# Fitting an antibody to the helical face of a response regulator

The surface covered by this antibody Fv belongs to a response regulator transcription factor from Actinomycetes, possibly just one domain of it. It consists mostly of helices, edged by loops, and mixes charged side chains with small and nonpolar ones.

Target sequence: MGAGRRVIDPELAMSAWEIGDNPLTRREVEVLGLVAAGAETGQIATATNLSVGTVRNYLTTIVNKLGARNRIDALRTARENGWL

Starting antibody: VH: QVQLVQSGGEVKKPGASVKVSCKASGYTFTSHAISWVRQAPGQGLEWMGWINPRNGNTNYEQKFQGRVTMTTDTSTGTAYMELRSLTSDDTAVYYCARGGQVGRYILFGYGMDVWGQGTTVTVSS VL: DIQLTQSPDSLAVSLGERATINCKSSQSRDDSSRGRPIIAWYQQKPGQPPKLLIYWLVLRASGVPDRFSGSGSGTDFTLTISSLQAEDVAVYYCQQLYDDIITFGGGTKVDIK

Here is the predicted structure of the unmutated complex.
């Protein structure tokens, strides 16, 4: 499976099923991956070609989806579950 | 500590095949994709393809479709690249490189952070 | 057809001065429906494998000095060495990931003037 695809690939969906449900979308995984690399919000915005406001929305969504207290807690949760 | 160690250089005749190995150590082998990149003498870098060791899926650059096979042996942590029907244009240094963090999606944004030492393949008659 | 054009082919810069290397993608980073170019930069010295400098457009790899930075938007990307040092003499490559394809630029040889 190649990185960067937007279309749901049946094989990708089967792979996700085999390793358990991952609540994060591809874009959310990219944003969280940049958090894991130590990127600040402005760097994330530049790296993803998004506005700072959009990045903040992604981070809020990620934190809420994972039931986390903050982005560091979200990162830990995703790593522990193999979502990242 | 993270290392990719490649098999030794090879001299081949046109029409033969070559299979280069890349032994990974220092990390969980299935956590990252492996790319193969070659460099002809005096030339730039040319991406050949990648393999996802978790499921065996590959993505080959169109130029190499039909001539290249990439495989892995997860029990030994080793990736392989076989290139068939060699010509003198295939004379190059062949690198394996770790890149693309494997999860639900492969994240190539991290780049190729660890490279093997390279394997020189010389194709001459 | 995804192309990554790197310029200049070679560059001579005085010690301590700024070096600028450009990379141009045939695909726009703004096309969210087809994915986005993800840019990395590599340094290669003779007889050595490439070394990752910059990934995800703007992030420095571990151990890479602060004088290296990446920038860009749309189709145009730049590696900047703010104060060239003797050990920076090398060939530099940009790399793009777009639509599951990895493409390298042609390389830029950097020398001291």
């Amino acid at each position: 499976m190649g990185a960067g695809r937007r279309v749901i690939d049946p094989e990708l969906a089967m792979s996700a099923w085999e390793i358990g449900d991952n609540p994060l979308t591809r874009r959310e995984v990219e944003v969280l991956g940049l958090v894991a690399a130590g990127a600040e919000t402005g760097q994330i915005a530049t790296a993803t070609n998004l506005s700072v406001g959009t990045v903040r929305n992604y981070l809020t969504t990620i934190v809420n989806k994972l039931g986390a207290r903050n982005r560091i807690d979200a990162l830990r949760t995703a790593r522990e579950n193999g979502w990242l | 500590q993270v290392q990719l160690v490649q098999s030794g250089g090879e001299v081949k005749k046109p029409g033969a095949s070559v299979k280069v190995s890349c032994k990974a150590s220092g990390y969980t082998f299935t956590s990252h994709a492996i790319s193969w990149v070659r460099q002809a003498p005096g030339q730039g870098l040319e991406w050949m393809g990648w393999i996802n060791p978790r499921n065996g899926n590959t993505n080959y650059e169109q130029k190499f479709q039909g001539r290249v096979t990439m495989t892995t042996d997860t029990s030994t942590g080793t990736a392989y690249m076989e290139l068939r029907s060699l010509t003198s244009d295939d004379t190059a240094v062949y690198y394996c490189a770790r890149g693309g963090q494997v999860g639900r999606y492969i994240l190539f944004g991290y780049g190729m952070d660890v490279w093997g030492q390279g394997t020189t393949v010389t194709v001459s008659s | 057809d995804i192309q990554l054009t790197q310029s200049p082919d070679s560059l001579a810069v005085s010690l301590g001065e700024r070096a600028t290397i450009n990379c141009k993608s045939s695909q726009s980073r703004d096309d969210s429906s087809r994915g986005r170019p993800i840019i990395a930069w590599y340094q290669q010295k003779p007889g050595q494998p490439p070394k990752l400098l910059i990934y995800w457009l703007v992030l420095r790899a571990s151990g890479v000095p602060d004088r290296f930075s990446g920038s860009g938007s749309g189709t145009d990307f730049t590696l900047t060495i703010s104060s060239l040092q003797a050990e920076d003499v090398a060939v530099y490559y940009c790399q793009q990931l777009y639509d599951d394809i990895i493409t390298f630029g042609g390389g830029t040889k950097v020398d001291i003037k």

Residues are numbered sequentially along each chain, without a standard antibody scheme. At the outset, heavy-chain CDR-H3 lies along the target from N22 to G33, while light-chain CDR-L2 and its neighbours cover the stretch from target E30 to T48. Nothing here is measured in a laboratory: both the structures and the outcomes are computed predictions. Each mutant is made from, and compared with, the best design so far.

## 1. Heavy-chain G103N

Heavy-chain G103, in CDR-H3, only grazes target G82. With asparagine in its place, the mutant comes out about level in the prediction, and the starting design stays.

The asparagine hydrogen-bonds to the backbone of target L84, but the antibody shifts and heavy-chain L107 loses its contact with target V29. The gain and the loss may cancel.

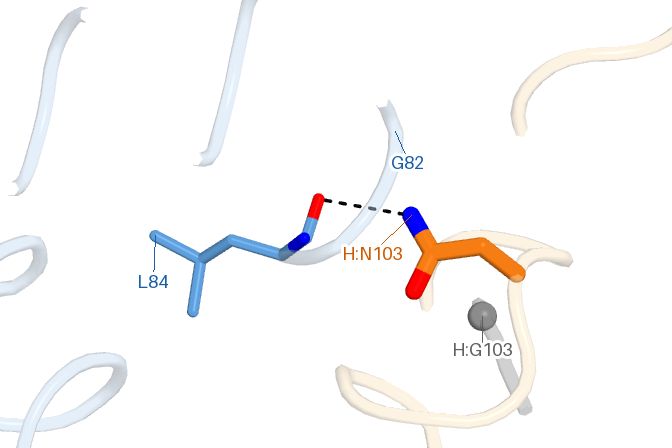
Heavy-chain G103N beside target G82 and L84, with the old side chain in gray, the new one in orange and target residues in blue. Throughout, dashed lines are the polar contacts of just the one model drawn; some don't hold up in repeat predictions, and the text doesn't count them.

## 2. Heavy-chain Y110R and light-chain D30I

Heavy-chain Y110, in CDR-H3, rests on target G33 and hydrogen-bonds to its backbone. Light-chain D30, in CDR-L1, has no lasting target contact. Replacing both puts the mutant behind in the prediction, so neither replacement is kept.

No reliable placement on the target emerges. Glycine leaves a flat patch on a helix that suits an aromatic ring, so the missing tyrosine is the likelier cause, although this pair cannot settle that.

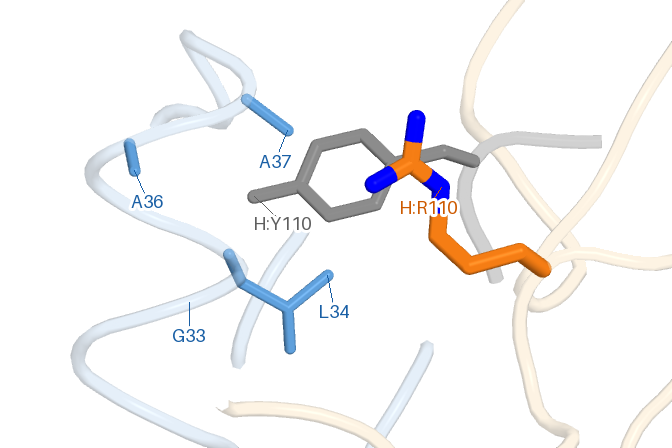
Heavy-chain Y110R with target G33, L34, A36 and A37.

## 3. Heavy-chain Y110L

The same tyrosine over target G33 now becomes leucine, with nothing else altered. This mutant also comes out behind, and tyrosine stays.

Again the complex cannot be placed with confidence. Leucine is hydrophobic but has neither a flat ring nor a hydroxyl, which suggests that this site needs more than nonpolar bulk.

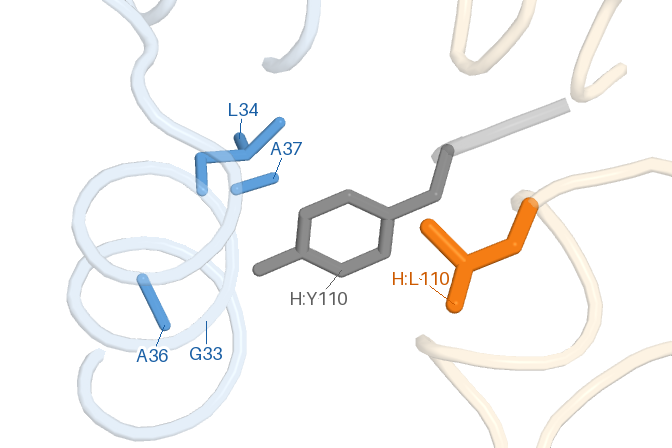
Heavy-chain Y110L with target G33, L34, A36 and A37.

## 4. Heavy-chain F108L and light-chain R29Q

Neither heavy-chain F108 in CDR-H3 nor light-chain R29 in CDR-L1 touches the target consistently at this stage. The prediction places the double mutant behind the starting design, and it is set aside.

Its position on the target is uncertain, and direct contacts do not explain the loss. Either residue might help to shape its own loop.

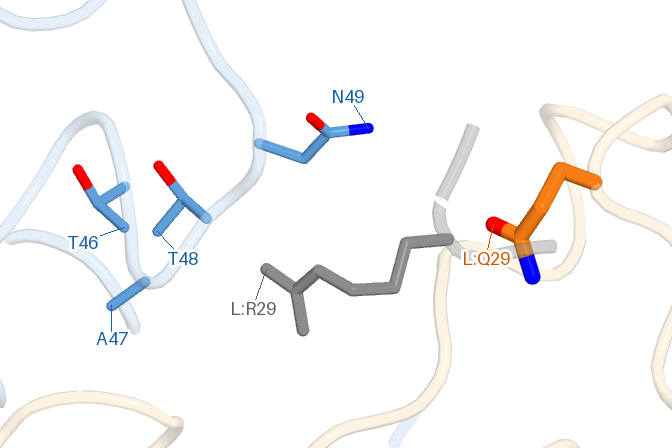
Light-chain R29Q near target T46, A47, T48 and N49, with the mutant laid onto the earlier design's pose.

## 5. Light-chain L97I

Light-chain L97 sits in CDR-L3 without a persistent target contact. Exchanging it for its isomer brings the mutant out ahead in the prediction, making this the best design so far.

Isoleucine has no persistent contact either, but the antibody settles differently on the target. Branching closer to the backbone may adjust packing within the antibody, and so the way its loops are presented.

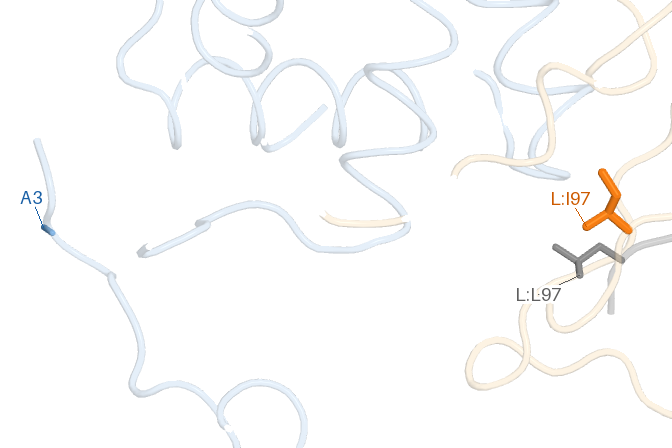
Light-chain L97I, with target A3 drawn.

## 6. Heavy-chain L107G and light-chain Y55N

Heavy-chain L107, in CDR-H3, lies against target V29 and E30, while the light-chain framework residue Y55 covers target A37. With both shortened, the mutant falls far behind and is dropped.

The prediction finds no dependable arrangement for the complex. Losing nonpolar surface at two places probably accounts for this, and glycine may also loosen the loop, but the blame cannot be divided.

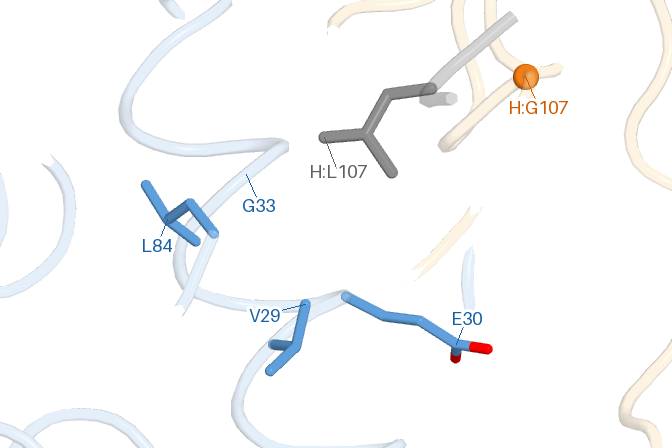
Heavy-chain L107G with target V29, E30, G33 and L84.

## 7. Light-chain V58N

In CDR-L2, light-chain V58 nestles against target Q43 and T46. Asparagine here leaves the mutant far behind the best design so far, so valine remains.

No trustworthy binding position is found. The two side chains are similar in size, which points to chemistry as the cause. Glutamine and threonine have carbon atoms that valine can cover, whereas an amide would have to shed water, perhaps without finding a hydrogen-bond partner.

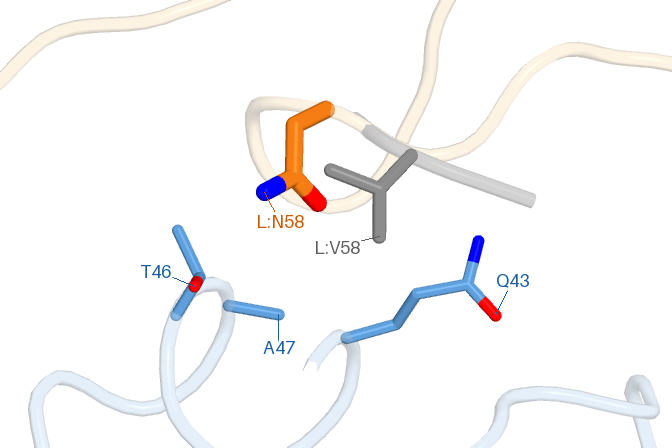
Light-chain V58N with target Q43, T46 and A47.

## 8. Light-chain W56V

Light-chain W56, also in CDR-L2, spans target E30, L34 and A47. The valine mutant comes out far behind in the prediction and is not kept.

The modelled complex loses its definition. Tryptophan's broad ring system bridges residues far apart in the target sequence, and valine, though nonpolar, is probably too small to do so.

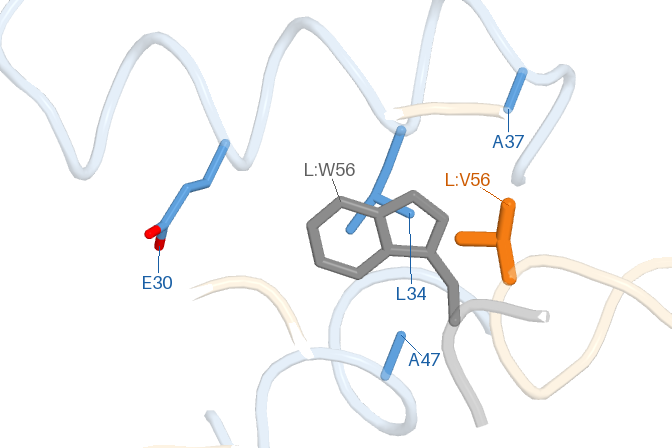
Light-chain W56V with target E30, L34, A37 and A47.

## 9. Heavy-chain R104N and light-chain R36Y

Heavy-chain R104, in CDR-H3, touches target N22 and shares a backbone-to-backbone hydrogen bond with target G82. Light-chain R36, in CDR-L1, holds its positive charge close to that of target R27. Together the replacements come out ahead, and both are carried forward.

Heavy-chain N104 still touches target N22. Light-chain Y36 fits against target R27, E30 and T48 and hydrogen-bonds to E30. Trading repulsion for packing and a polar bond is a plausible explanation, though the heavy-chain replacement may contribute too.

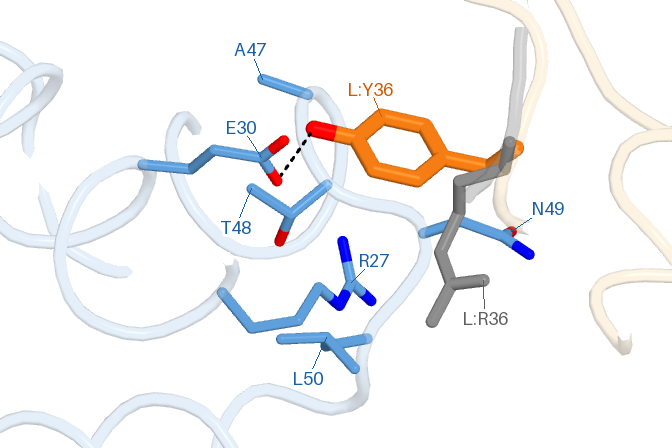
Light-chain R36Y among target residues including R27, E30, A47 and T48.

## 10. Light-chain L59Q

Light-chain L59, in CDR-L2, leans on target A39 and Q43. The prediction puts the glutamine mutant far behind, and leucine is retained.

Glutamine keeps only the contact with target A39. Elsewhere, light-chain R29, which by now reaches the target, loses its hydrogen bonds to target T46, A47 and N49. Heavy-chain Y105 gains a bond to the backbone of target L24, and light-chain L57 meets target A47, without making up the difference. A polar amide may simply be a poor match for the nonpolar surface around target A39.

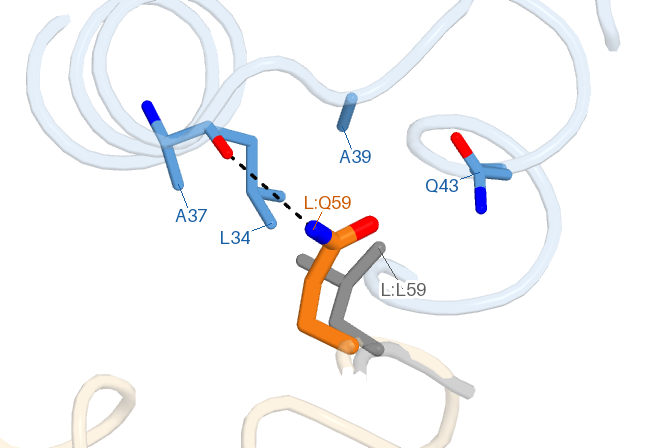
Light-chain L59Q with target L34, A37, A39 and Q43.

## 11. Light-chain Y36D

Light-chain Y36 contacts target R27, E30 and T48, with a hydrogen bond to E30. Aspartate in its place sends the mutant far behind, so tyrosine stays.

The short side chain merely brushes target T48. Backbone hydrogen bonds also disappear between heavy-chain I106 and target R26, and between light-chain R29 and target N49. An acid might seem a natural partner for target R27, but no salt bridge appears. Probably the ring's packing is missed and target E30 repels the new charge.

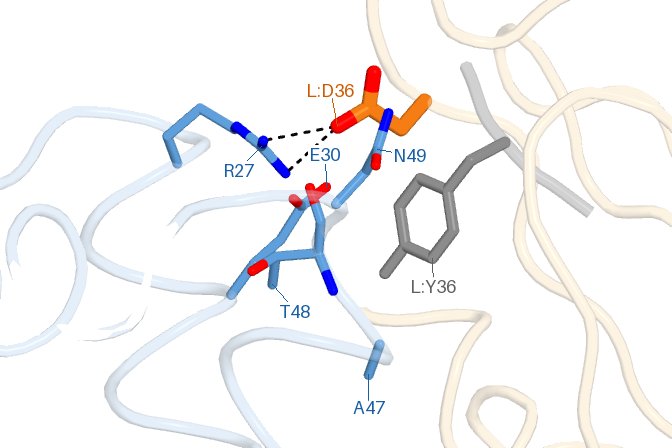
Light-chain Y36D with target R27, E30, A47, T48 and N49.

## 12. Heavy-chain Y110R and light-chain Y36F

Both replacements remove a hydrogen-bonding tyrosine: heavy-chain Y110 bonds to the backbone of target G33, and light-chain Y36 to target E30. This mutant ends up far behind the best design so far and is discarded.

The antibody moves. Heavy-chain R110 now bonds to the backbone of target A36 and touches A37, while light-chain F36 lies on target T48 and N49, having left R27 and E30. Heavy-chain I106 and light-chain R29 also lose hydrogen bonds. The light-chain hydroxyl may anchor its ring, but both earlier mutants lacking heavy-chain Y110 also trailed, so phenylalanine's own cost is unknown.

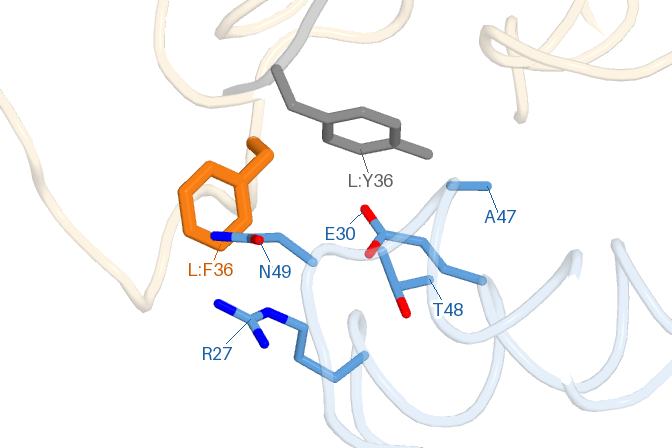
Light-chain Y36F with target R27, E30, A47, T48 and N49.

## 13. Light-chain R29L

Light-chain R29 hydrogen-bonds to the backbones of target T46 and A47, and meets target N49 through packing and a backbone hydrogen bond. With leucine here, the mutant comes out ahead in the prediction and becomes the best design so far.

Leucine keeps only the packing against target N49. As the antibody shifts, heavy-chain N104 gains a hydrogen bond to target N22, light-chain Y36 reaches target A47 and light-chain W56 reaches target G33, while light-chain L59 leaves target Q43. A better fit across the interface seems to outweigh the lost bonds.

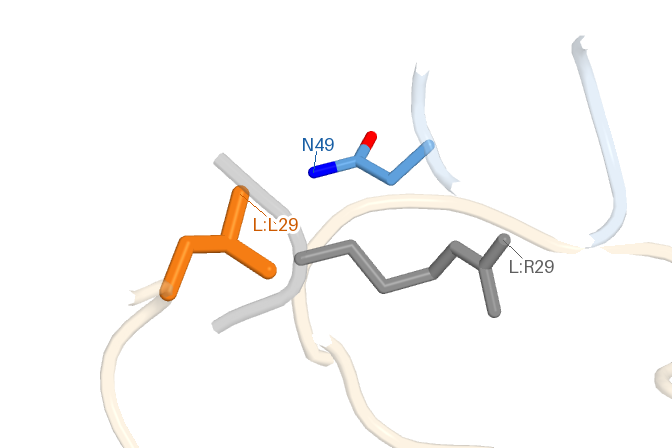
Light-chain R29L beside target N49, with the earlier antibody laid onto the new pose.

## 14. Light-chain I101L

Light-chain I101, in CDR-L3, makes no regular contact with the target. Leucine leaves the prediction essentially unchanged and is not adopted.

The new side chain does not engage the target either, and the loop apparently accommodates both isomers.

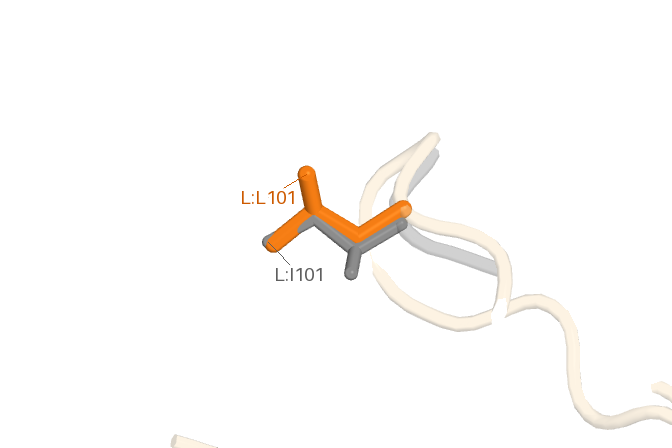
Light-chain I101L, with no target residue close enough to draw.

## 15. Heavy-chain G103I and light-chain L59Y

Heavy-chain G103 skims target I19 and G82, and light-chain L59 rests on target A39. Enlarging both drops the mutant far behind, and neither replacement goes forward.

The antibody no longer has a well-defined position. Crowding is a reasonable guess: tyrosine may be too large for the leucine site, or isoleucine may restrict CDR-H3 in a way that asparagine did not.

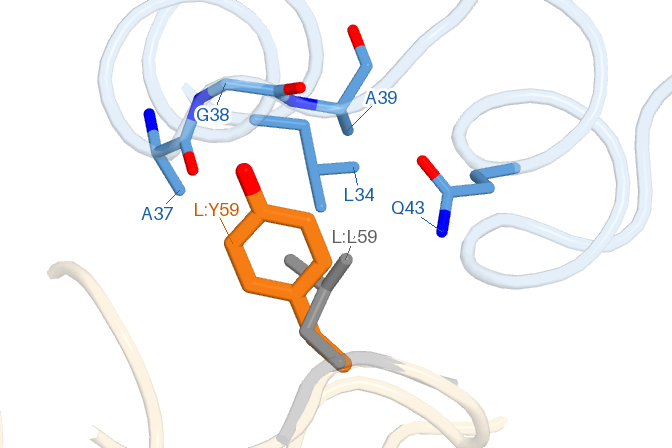
Light-chain L59Y near target L34, A37, G38, A39 and Q43, with the mutant laid onto the earlier design's pose.

## 16. Heavy-chain T30A

Heavy-chain T30 lies in CDR-H1 with no sustained target contact. The alanine mutant roughly ties with the best design so far, so threonine stays.

Alanine likewise lacks a steady contact, and a new one between heavy-chain R54 and target I19 brings no evident benefit. This position appears peripheral.

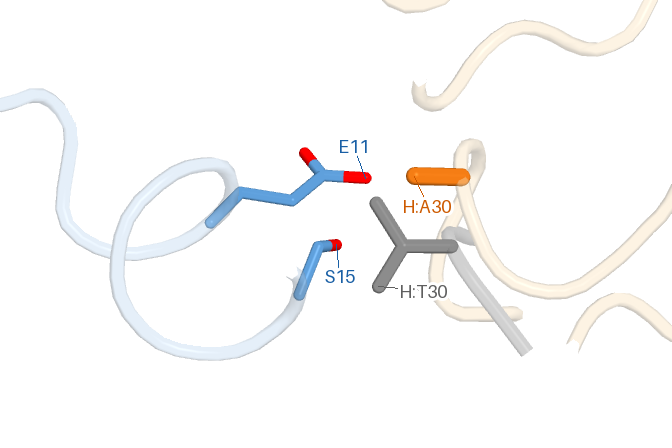
Heavy-chain T30A with target E11 and S15.

## 17. Light-chain S33A

Light-chain S33, in CDR-L1, has no stable partner on the target. The prediction is about even after this replacement, and serine is kept.

Alanine finds no partner either. Heavy-chain N104 loses its hydrogen bond to target N22, suggesting that this bond alone counts for little.

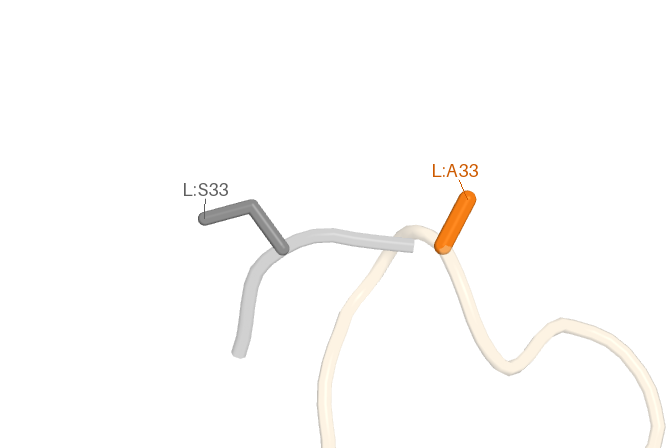
Light-chain S33A, with the earlier antibody laid onto the new pose and no target residue near enough to draw.

## What this target wants from a binder

The best design overall is mutant 13, which carries heavy-chain R104N and light-chain R29L, R36Y and L97I. It comes out far ahead of the starting antibody, with a confidently predicted interface.

Final antibody: VH: QVQLVQSGGEVKKPGASVKVSCKASGYTFTSHAISWVRQAPGQGLEWMGWINPRNGNTNYEQKFQGRVTMTTDTSTGTAYMELRSLTSDDTAVYYCARGGQVGNYILFGYGMDVWGQGTTVTVSS VL: DIQLTQSPDSLAVSLGERATINCKSSQSLDDSSRGYPIIAWYQQKPGQPPKLLIYWLVLRASGVPDRFSGSGSGTDFTLTISSLQAEDVAVYYCQQIYDDIITFGGGTKVDIK

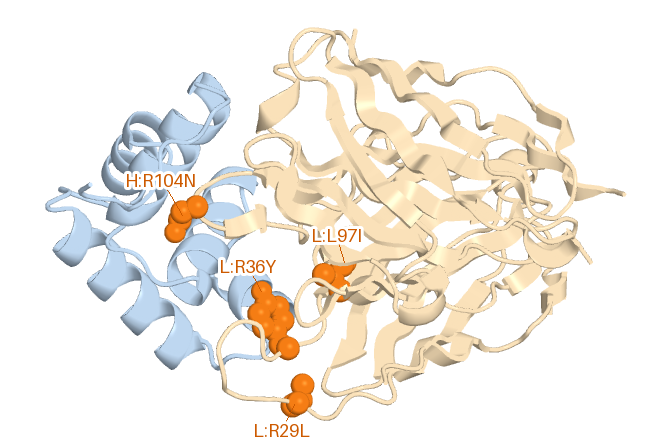
The whole final complex, with the target in pale blue, the antibody in pale orange and side chains that differ from the start as orange spheres.

The predictions favor aromatic side chains along the target helix running from R26 to A37. Heavy-chain Y110 covers target G33 and bonds to its backbone, light-chain W56 bridges that helix to target A47, and light-chain Y36 offers an uncharged ring and a hydroxyl to target R27 and E30. Beside them, compact nonpolar residues are preferred: light-chain V58 against target Q43 and T46, and light-chain L59 against target A39.

Heavy-chain L107 and light-chain Y55 look worth preserving, though they are tested only together. Heavy-chain Y105, light-chain L57 and a salt bridge from light-chain D100 to target R26 also belong to the modelled interface but are untested. Leucine at light-chain 29 and isoleucine at light-chain 97 seem to help by adjusting how the antibody sits.

The predictions argue against shrinking the central aromatics, putting polar amides at light-chain 58 or 59, and placing a charge at light-chain 36, most clearly a negative one. They favor close, well-matched packing across this helical face over any extra hydrogen bond that disturbs it.